# Review of minibinder substitutions against prefoldin subunit 5

The target was prefoldin subunit 5 from Oomycota.

Target sequence: MSTPPKEVNLVDLSLEQLSSLKTQLEKELQQLTVSFRGLREAQSRFSESKAALQSMAAVDLNKDVLVPLTASLFIPGKIASKDDVLVDVGTGYFVEQSISKAEQFMDRKVEFLQSNTEQLKTVVDGKRNTLEAVLMIMQQKVQEAQPTRPGN

Starting binder sequence: SRAEQMDEMAEELHDLLQAFMASGGDKEDGEKFLAHYEELSKMAEEDGDEETKLLAEVLMAIFQNKANQ

Computed backbone of the complex, before any changes:
Amino acid sequence: MSTPPKEVNLVDLSLEQLSSLKTQLEKELQQLTVSFRGLREAQSRFSESKAALQSMAAVDLNKDVLVPLTASLFIPGKIASKDDVLVDVGTGYFVEQSISKAEQFMDRKVEFLQSNTEQLKTVVDGKRNTLEAVLMIMQQKVQEAQPTRPGN
Amino acid sequence: SRAEQMDEMAEELHDLLQAFMASGGDKEDGEKFLAHYEELSKMAEEDGDEETKLLAEVLMAIFQNKANQ
């Protein structure tokens, strides 16, 4: 027996069953949307780090940069080396790496997160489309349930 | 390093997900994914690696969506 089309299955559901499905989909979408934002934020951080690493070739080791001690206090400093950086490996734990290895790491992380973000987006879009269909069918069933006038 | 191991495990988990999806949801591929998910999630929790925890949860959500089809 073949699986019926998704929209045909929804038409067969009662208003109570559709309401339960609506609530479930809304909860799942809320959770997935939080995860999607988290991935996009992580991707943005790695993309900025990659861009910074790519700009290191233009860094002047003799020029002062402002080093933040707090959000409101900066001191002048110099970059000691263009060859090594400290990389946050995801826990606030930093490791020293060459610029080449750090760039390779950022590149891998960006590509990896981008791929997973696109797959997650597909899942989210599919659930949104289902929710839209559920809402449309619920609206139709509510209209069909409007009181009828006494005829004869 | 431990961080490099976790990155490699996260990439392996992604690859296992792709194999599961390409096979149309083969049971053996799914079991391999679940086993690696459990291992990675445990390591990320022990290290407090929130980004790896998030990634594992995302891969699991994608896995569950395909497994339910």

None of these binders was made or assayed; all structures and binding effects are computed predictions.

## 1. p.His14Phe + p.Leu54Gln

In the starting design, the initial baseline, binder His14 in helix 1 lay against target Phe112 and hydrogen-bonded to Asn116. Binder Leu54 in helix 3 covered target Ser35, Gly38 and Leu39.

The mutant underperformed badly in silico and could not be placed reliably on the target. Losing the hydrogen bond, putting a polar amide on a largely nonpolar patch, or both could have been responsible.

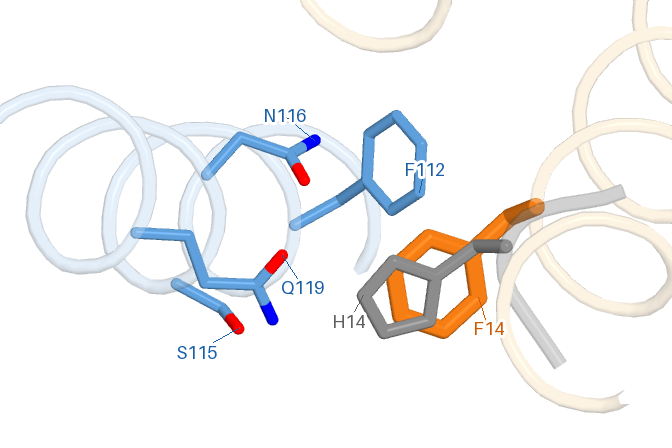
Binder p.His14Phe near target Phe112, Ser115, Asn116 and Gln119, with the old side chain gray, the new one orange and target residues blue. Here and below, any dashes link polar atoms that lie close in one sampled model; the text goes by what most predictions agree on, which may be fewer bonds.

## 2. p.Asp7Arg + p.Ala10Phe

Binder Asp7 formed salt bridges with target Arg108 and Lys109, while its helix 1 neighbor Ala10 grazed target Phe112.

These substitutions were predicted to diminish binding sharply, and no dependable complex emerged. Arginine probably turned attraction into repulsion, although the larger residue 10 may have contributed.

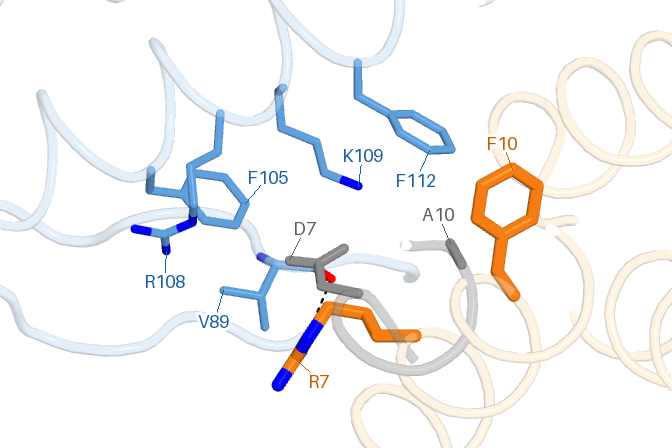
Binder p.Asp7Arg + p.Ala10Phe with target Arg108, Lys109 and Phe112.

## 3. p.Ile62Leu

Binder Ile62, in helix 3, rested on target Gln119 and Leu120.

The mutant scored far below the baseline. Leucine kept both partners, but the hydrogen bonds from binder His14 to target Asn116 and binder Gln18 to target Gln119 disappeared. Its different branching may have shifted how the binder sat, disturbing helix 1.

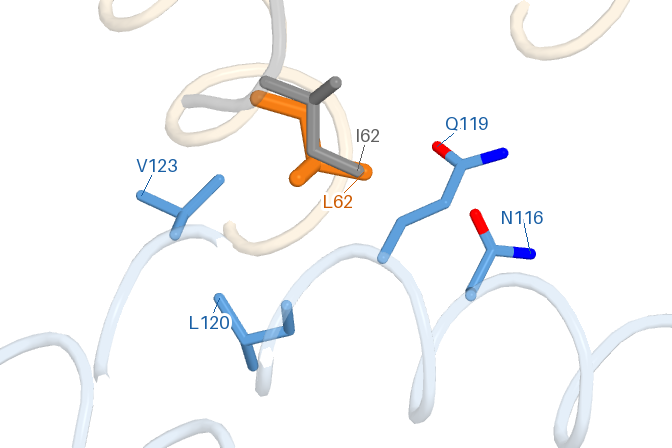
Binder p.Ile62Leu with target Asn116, Gln119, Leu120 and Val123.

## 4. p.Glu51Lys

Binder Glu51, early in helix 3, made a salt bridge with target Arg45.

Reversing the charge was predicted to diminish binding greatly. Lys51 ended up near the equally positive Arg45, so repulsion in place of an ion pair was the likely cause.

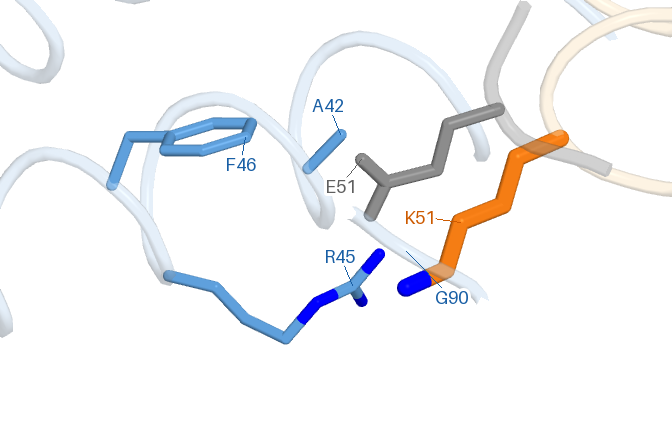
Binder p.Glu51Lys with target Ala42, Arg45 and Phe46.

## 5. p.His14Val + p.Asp49Tyr

Binder His14 engaged target Phe112 and Asn116, and binder Asp49, in the loop before helix 3, leaned on target Thr91.

This pair fell far below the baseline, leaving the binding mode uncertain. Valine offered neither a ring nor a hydrogen-bonding side chain, and tyrosine might have crowded the loop; their effects could not be separated.

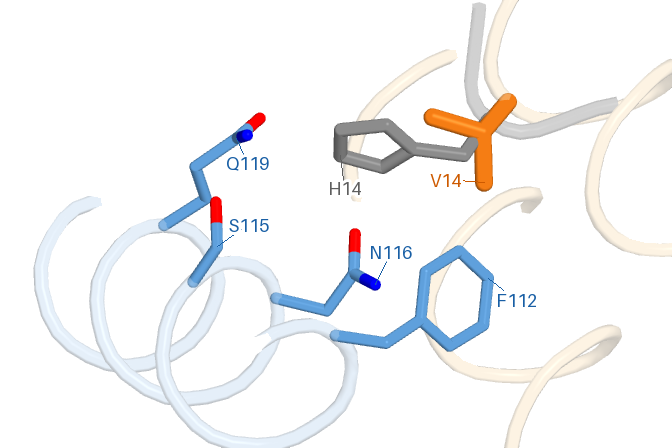
Binder p.His14Val with target Phe112, Ser115, Asn116 and Gln119.

## 6. p.Glu50Tyr + p.Glu51Gln

Binder Glu50 had no stable contact with the target, whereas binder Glu51 paired with target Arg45.

The mutant underperformed in silico. Tyr50 found no lasting partner, and Gln51 only brushed target Arg45 and Phe46. Together with mutant 4, this suggested that negative charge mattered at position 51, with neutralization less costly than reversal, though Tyr50 may also have played a part.

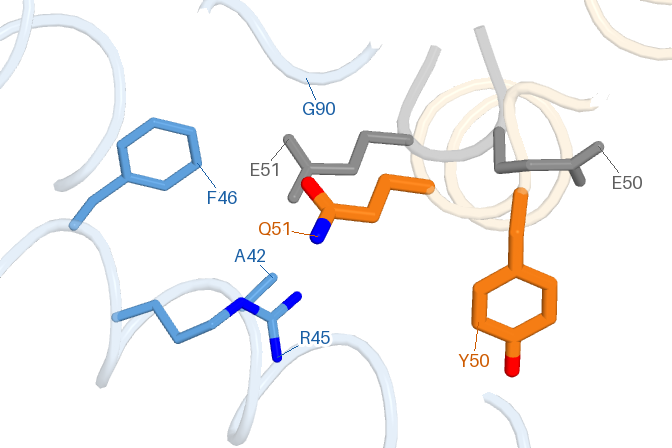
Binder p.Glu50Tyr + p.Glu51Gln with target Ala42, Arg45 and Phe46.

## 7. p.Gln18Phe + p.Glu50Arg

Binder Gln18, in helix 1, hydrogen-bonded to target Gln119. Binder Glu50 made no persistent target contact.

Predicted binding was greatly diminished, with no trustworthy placement of the binder. Phenylalanine could not replace the hydrogen bond, and arginine added positive charge beside the binder's Arg45-facing glutamate. Either might explain the loss.

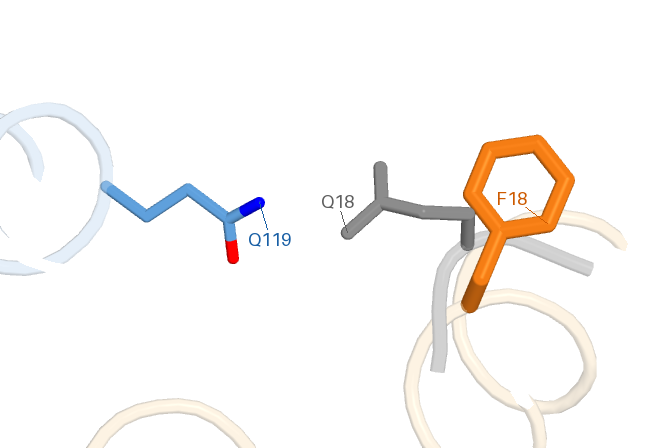
Binder p.Gln18Phe with target Gln119.

## 8. p.Ala10Tyr + p.Gly48Ser

Binder Ala10 made only glancing contact with target Phe112, and the binder's loop residue Gly48 had no steady partner.

The mutant scored about level with the baseline and was not retained. Tyr10 packed against target Phe112 and hydrogen-bonded to Asn116, while Ser48 remained unengaged. Binder Leu55 lost its contact with Phe112, so the new interactions may merely have replaced an existing one.

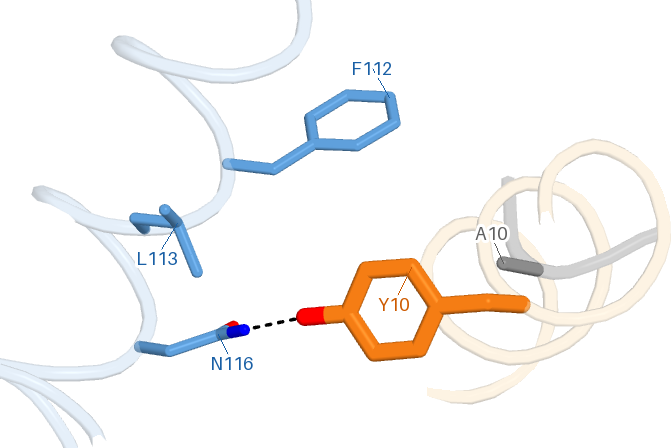
Binder p.Ala10Tyr with target Phe112, Leu113 and Asn116.

## 9. p.Leu59Arg + p.Ile62Met

In binder helix 3, Leu59 lightly touched target Asn116, and Ile62 sat against target Gln119 and Leu120.

The result was far below the baseline, and the complex could not be modelled reliably. A long, charged arginine may not have fitted, or methionine may have lacked a shape that isoleucine supplied, as suspected for leucine in mutant 3.

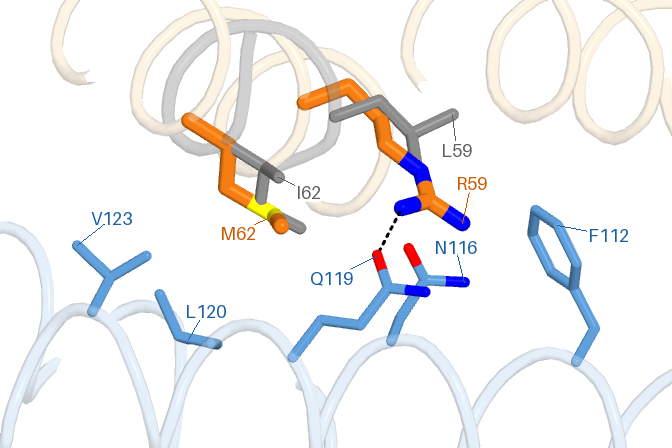
Binder p.Leu59Arg + p.Ile62Met with target Asn116, Gln119, Leu120 and Val123.

## 10. p.Asp47Glu

Binder Asp47, in helix 2, skimmed target Thr91.

Predicted binding was essentially unchanged, and the baseline stood. Glu47 had no consistent target contact, suggesting that the original one had contributed little.

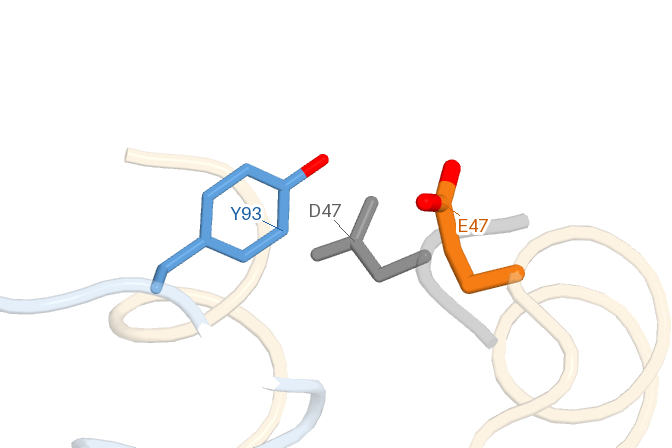
Binder p.Asp47Glu with target Tyr93.

## 11. p.Leu17Met + p.Glu57Lys

Binder Leu17, in helix 1, grazed target Gln119, and binder Glu57, in helix 3, had no regular partner on the target.

The mutant outperformed the starting design in silico and became the baseline. Met17 brushed target Asn116 and Gln119, Lys57 brushed target Ser35, and binder His14 lost its hydrogen bond to Asn116. These contacts did not explain the gain or show which substitution produced it.

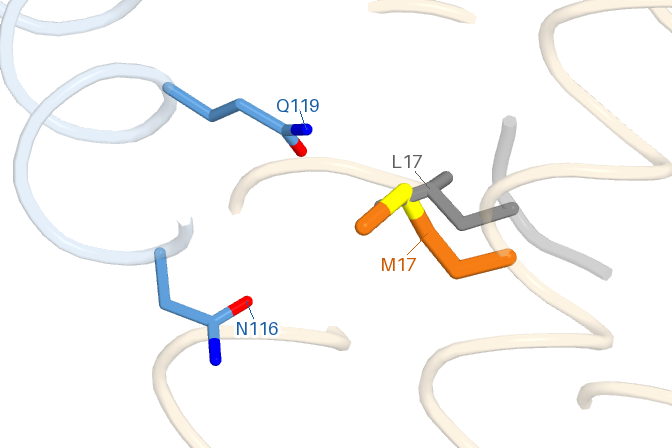
Binder p.Leu17Met with target Asn116 and Gln119.

## 12. p.His14Phe

In the new baseline, binder His14 still lay on target Phe112, without the hydrogen bond to Asn116.

The mutant scored far below that baseline and yielded no credible binding mode. Phenylalanine alone was therefore not tolerated in this background, for reasons the contacts did not reveal.

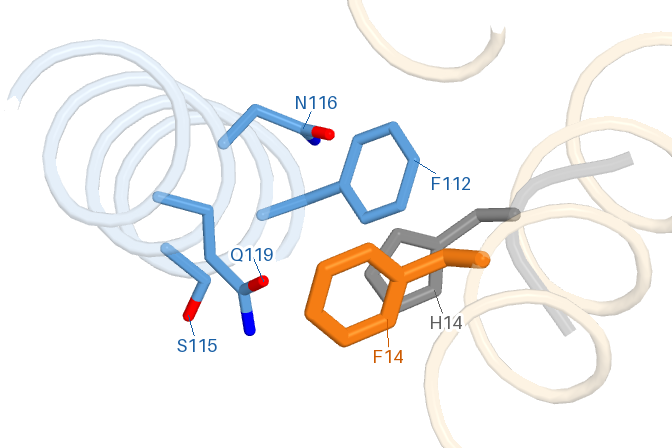
Binder p.His14Phe with target Phe112, Ser115, Asn116 and Gln119.

## 13. p.His14Phe + p.Met21Lys

Binder His14 contacted target Phe112, while Met21, two turns along helix 1, had no sustained target contact.

The combination was predicted to boost binding and was adopted as the baseline. Phe14 spread across target Phe112, Ser115 and Asn116, and Lys21 hydrogen-bonded to target Gln119. In binder helix 3, Glu51 gained a salt bridge to target Lys109, Leu55 reached target Leu113, and Ile62 reached target Val123.

Only Lys21 distinguished this mutant from mutant 12, so its polar contact may have settled helix 1 where the phenyl ring could fit. Lys21 was not tried alone, leaving open whether Phe14 added anything.

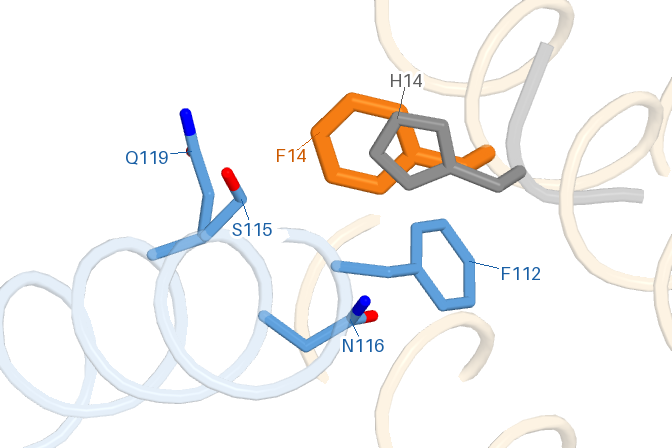
Binder p.His14Phe beside target Phe112, Ser115, Asn116 and Gln119.

## 14. p.Met17Leu

Binder Met17 by then had no stable contact with the target.

Restoring leucine left the design roughly even with the baseline, which kept methionine. Leu17 only skimmed target Gln119. This hinted that Lys57 had mattered more in mutant 11, although the background had since changed.

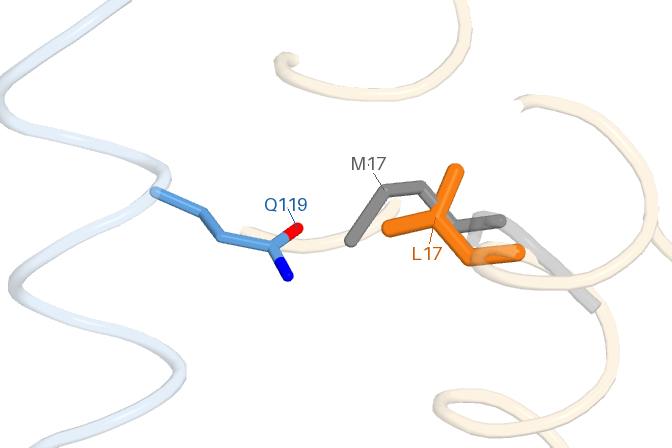
Binder p.Met17Leu with target Gln119.

## 15. p.Glu11Ile + p.Phe14Leu

Binder Glu11 formed a salt bridge with target Arg108 and lay against Phe112. Binder Phe14 covered target Phe112, Ser115 and Asn116.

The mutant underperformed severely in silico, with no reliable docked arrangement. It removed both an ion pair and an aromatic face from helix 1, and either loss could have been decisive.

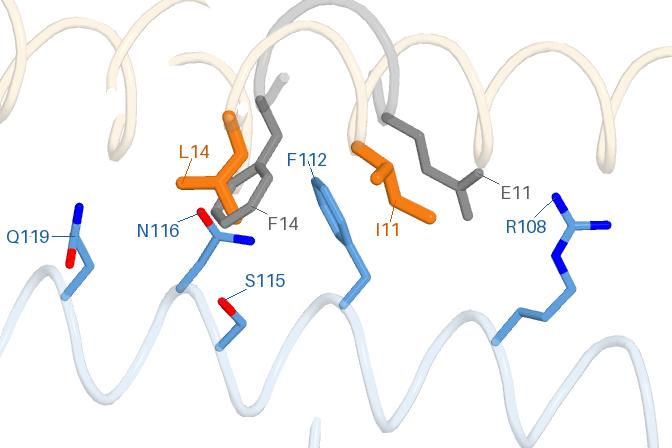
Binder p.Glu11Ile + p.Phe14Leu with target Arg108, Phe112, Ser115 and Asn116.

## 16. p.Phe14Met + p.Ala67Trp

Binder Phe14 rested on target Phe112, Ser115 and Asn116, while binder Ala67, late in helix 3, had no steady target partner.

Predicted binding was sharply diminished, and the binder's position became uncertain. Flexible methionine may have been a poor stand-in for a flat ring, though bulky tryptophan could also have disturbed the binder's own packing.

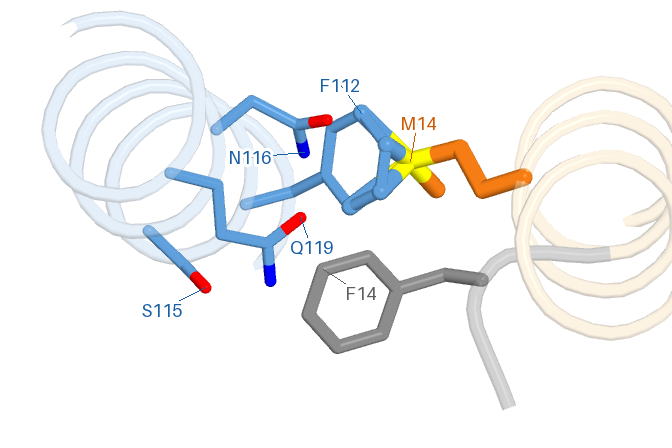
Binder p.Phe14Met with target Phe112, Ser115, Asn116 and Gln119.

## 17. p.Leu54Tyr + p.Gln69Arg

Binder Leu54 sat on target Ser35, Gly38 and Leu39. The binder's terminal Gln69 made no lasting target contact.

This mutant scored far below the baseline. Tyr54 kept those partners and added target Val34, while Arg69 stayed unengaged. Binder Glu51, Leu55 and Val58 picked up target Ala42, Leu39 and Asn116, respectively. However, Glu51 lost target Phe46 and its salt bridge to Lys109, and binder Phe14 lost target Ser115. The larger ring probably displaced helix 3, although it was not tested alone.

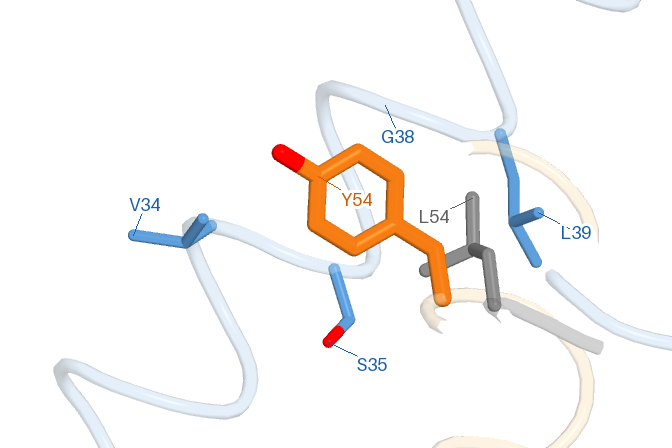
Binder p.Leu54Tyr with target Val34, Ser35, Gly38 and Leu39.

## 18. p.Leu59Asn

Binder Leu59 made only marginal contact with target Asn116.

The substitution was predicted to boost binding, and the mutant became the baseline. Asn59 hydrogen-bonded to Asn116, which had lost its bond to binder residue 14 in mutant 11. A compact amide probably suited this polar spot better than leucine or the long arginine in mutant 9.

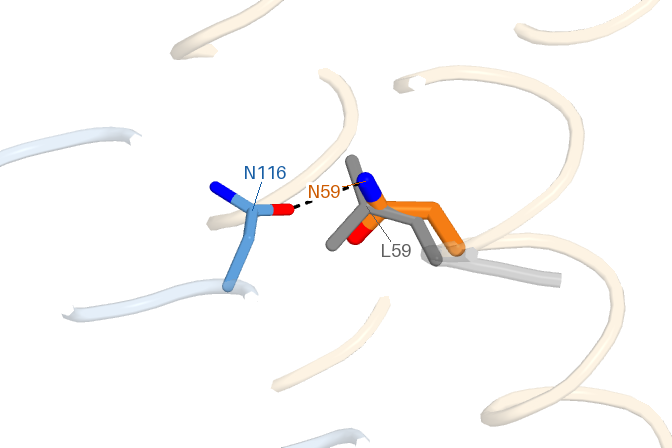
Binder p.Leu59Asn with target Asn116.

## 19. p.Asp47Ala + p.Leu55Ile

Binder Asp47 had no persistent target contact, and binder Leu55, in helix 3, lay against target Phe112 and Asn116.

The mutant performed on a par with the baseline in silico and was not carried forward. Ala47 remained unengaged, and Ile55 kept Phe112 but lost Asn116. Nonpolar contact with Phe112 appeared to be the more important role of position 55.

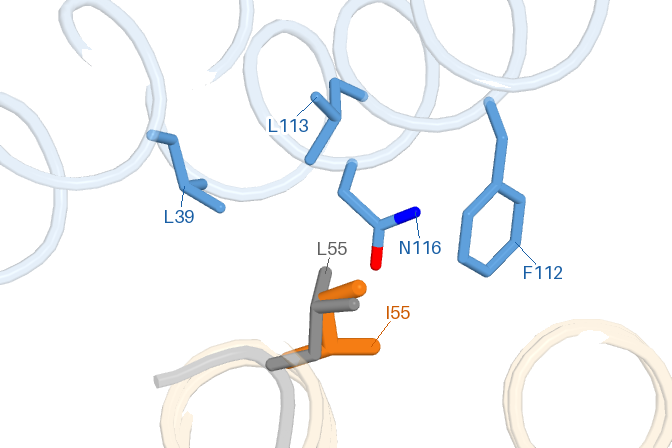
Binder p.Leu55Ile with target Leu39, Phe112, Leu113 and Asn116.

## Final design and target preferences

The best design was mutant 18, carrying p.His14Phe + p.Leu17Met + p.Met21Lys + p.Glu57Lys + p.Leu59Asn. It scored far above the starting design, and its interface was predicted with confidence.

Final binder sequence: SRAEQMDEMAEELFDLMQAFKASGGDKEDGEKFLAHYEELSKMAEEDGDEETKLLAKVNMAIFQNKANQ

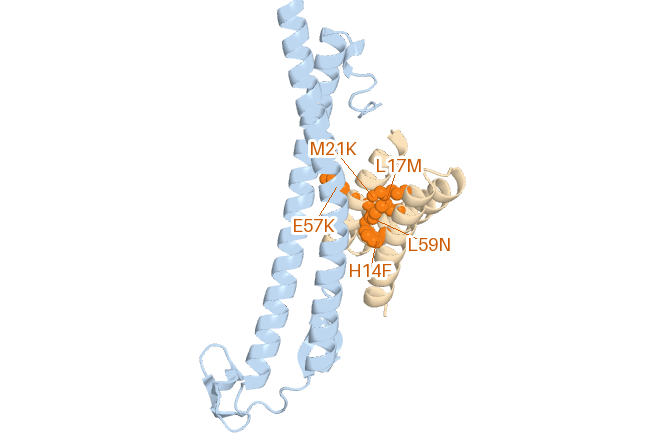
The final complex, with the target pale blue, the binder pale orange and side chains that differ from the start as orange spheres.

The predictions favored a nonpolar core supplied by binder helices 1 and 3. Binder Ala10, Phe14 and Leu55 gathered around target Phe112, Leu54 covered target Ser35, Gly38 and Leu39, Val58 met target Leu39 and Leu120, and Ile62 lay on target Gln119, Leu120 and Val123. Shape appeared to matter: leucine or isoleucine served at 55, but isoleucine was preferred at 62. Position 14 fared best with a ring, either histidine or, alongside Lys21, phenylalanine.

Around that core, the models favored acidic residues at binder positions 7, 11 and 51, facing target Arg108 and Lys109, with Glu51 pairing with target Arg45 in the starting design. They also favored hydrogen-bonding side chains, Asn59 for target Asn116 and Lys21 for target Gln119. Binder positions 17 and 47 tolerated the changes tried.

The clearest predicted liabilities were lysine at binder position 51, leucine at 62 and Phe14 without Lys21. Paired substitutions gave less certain warnings against losing the acids at 7 or 11, aliphatic residues at 14, glutamine or tyrosine at 54, phenylalanine at 18 and arginine at 59.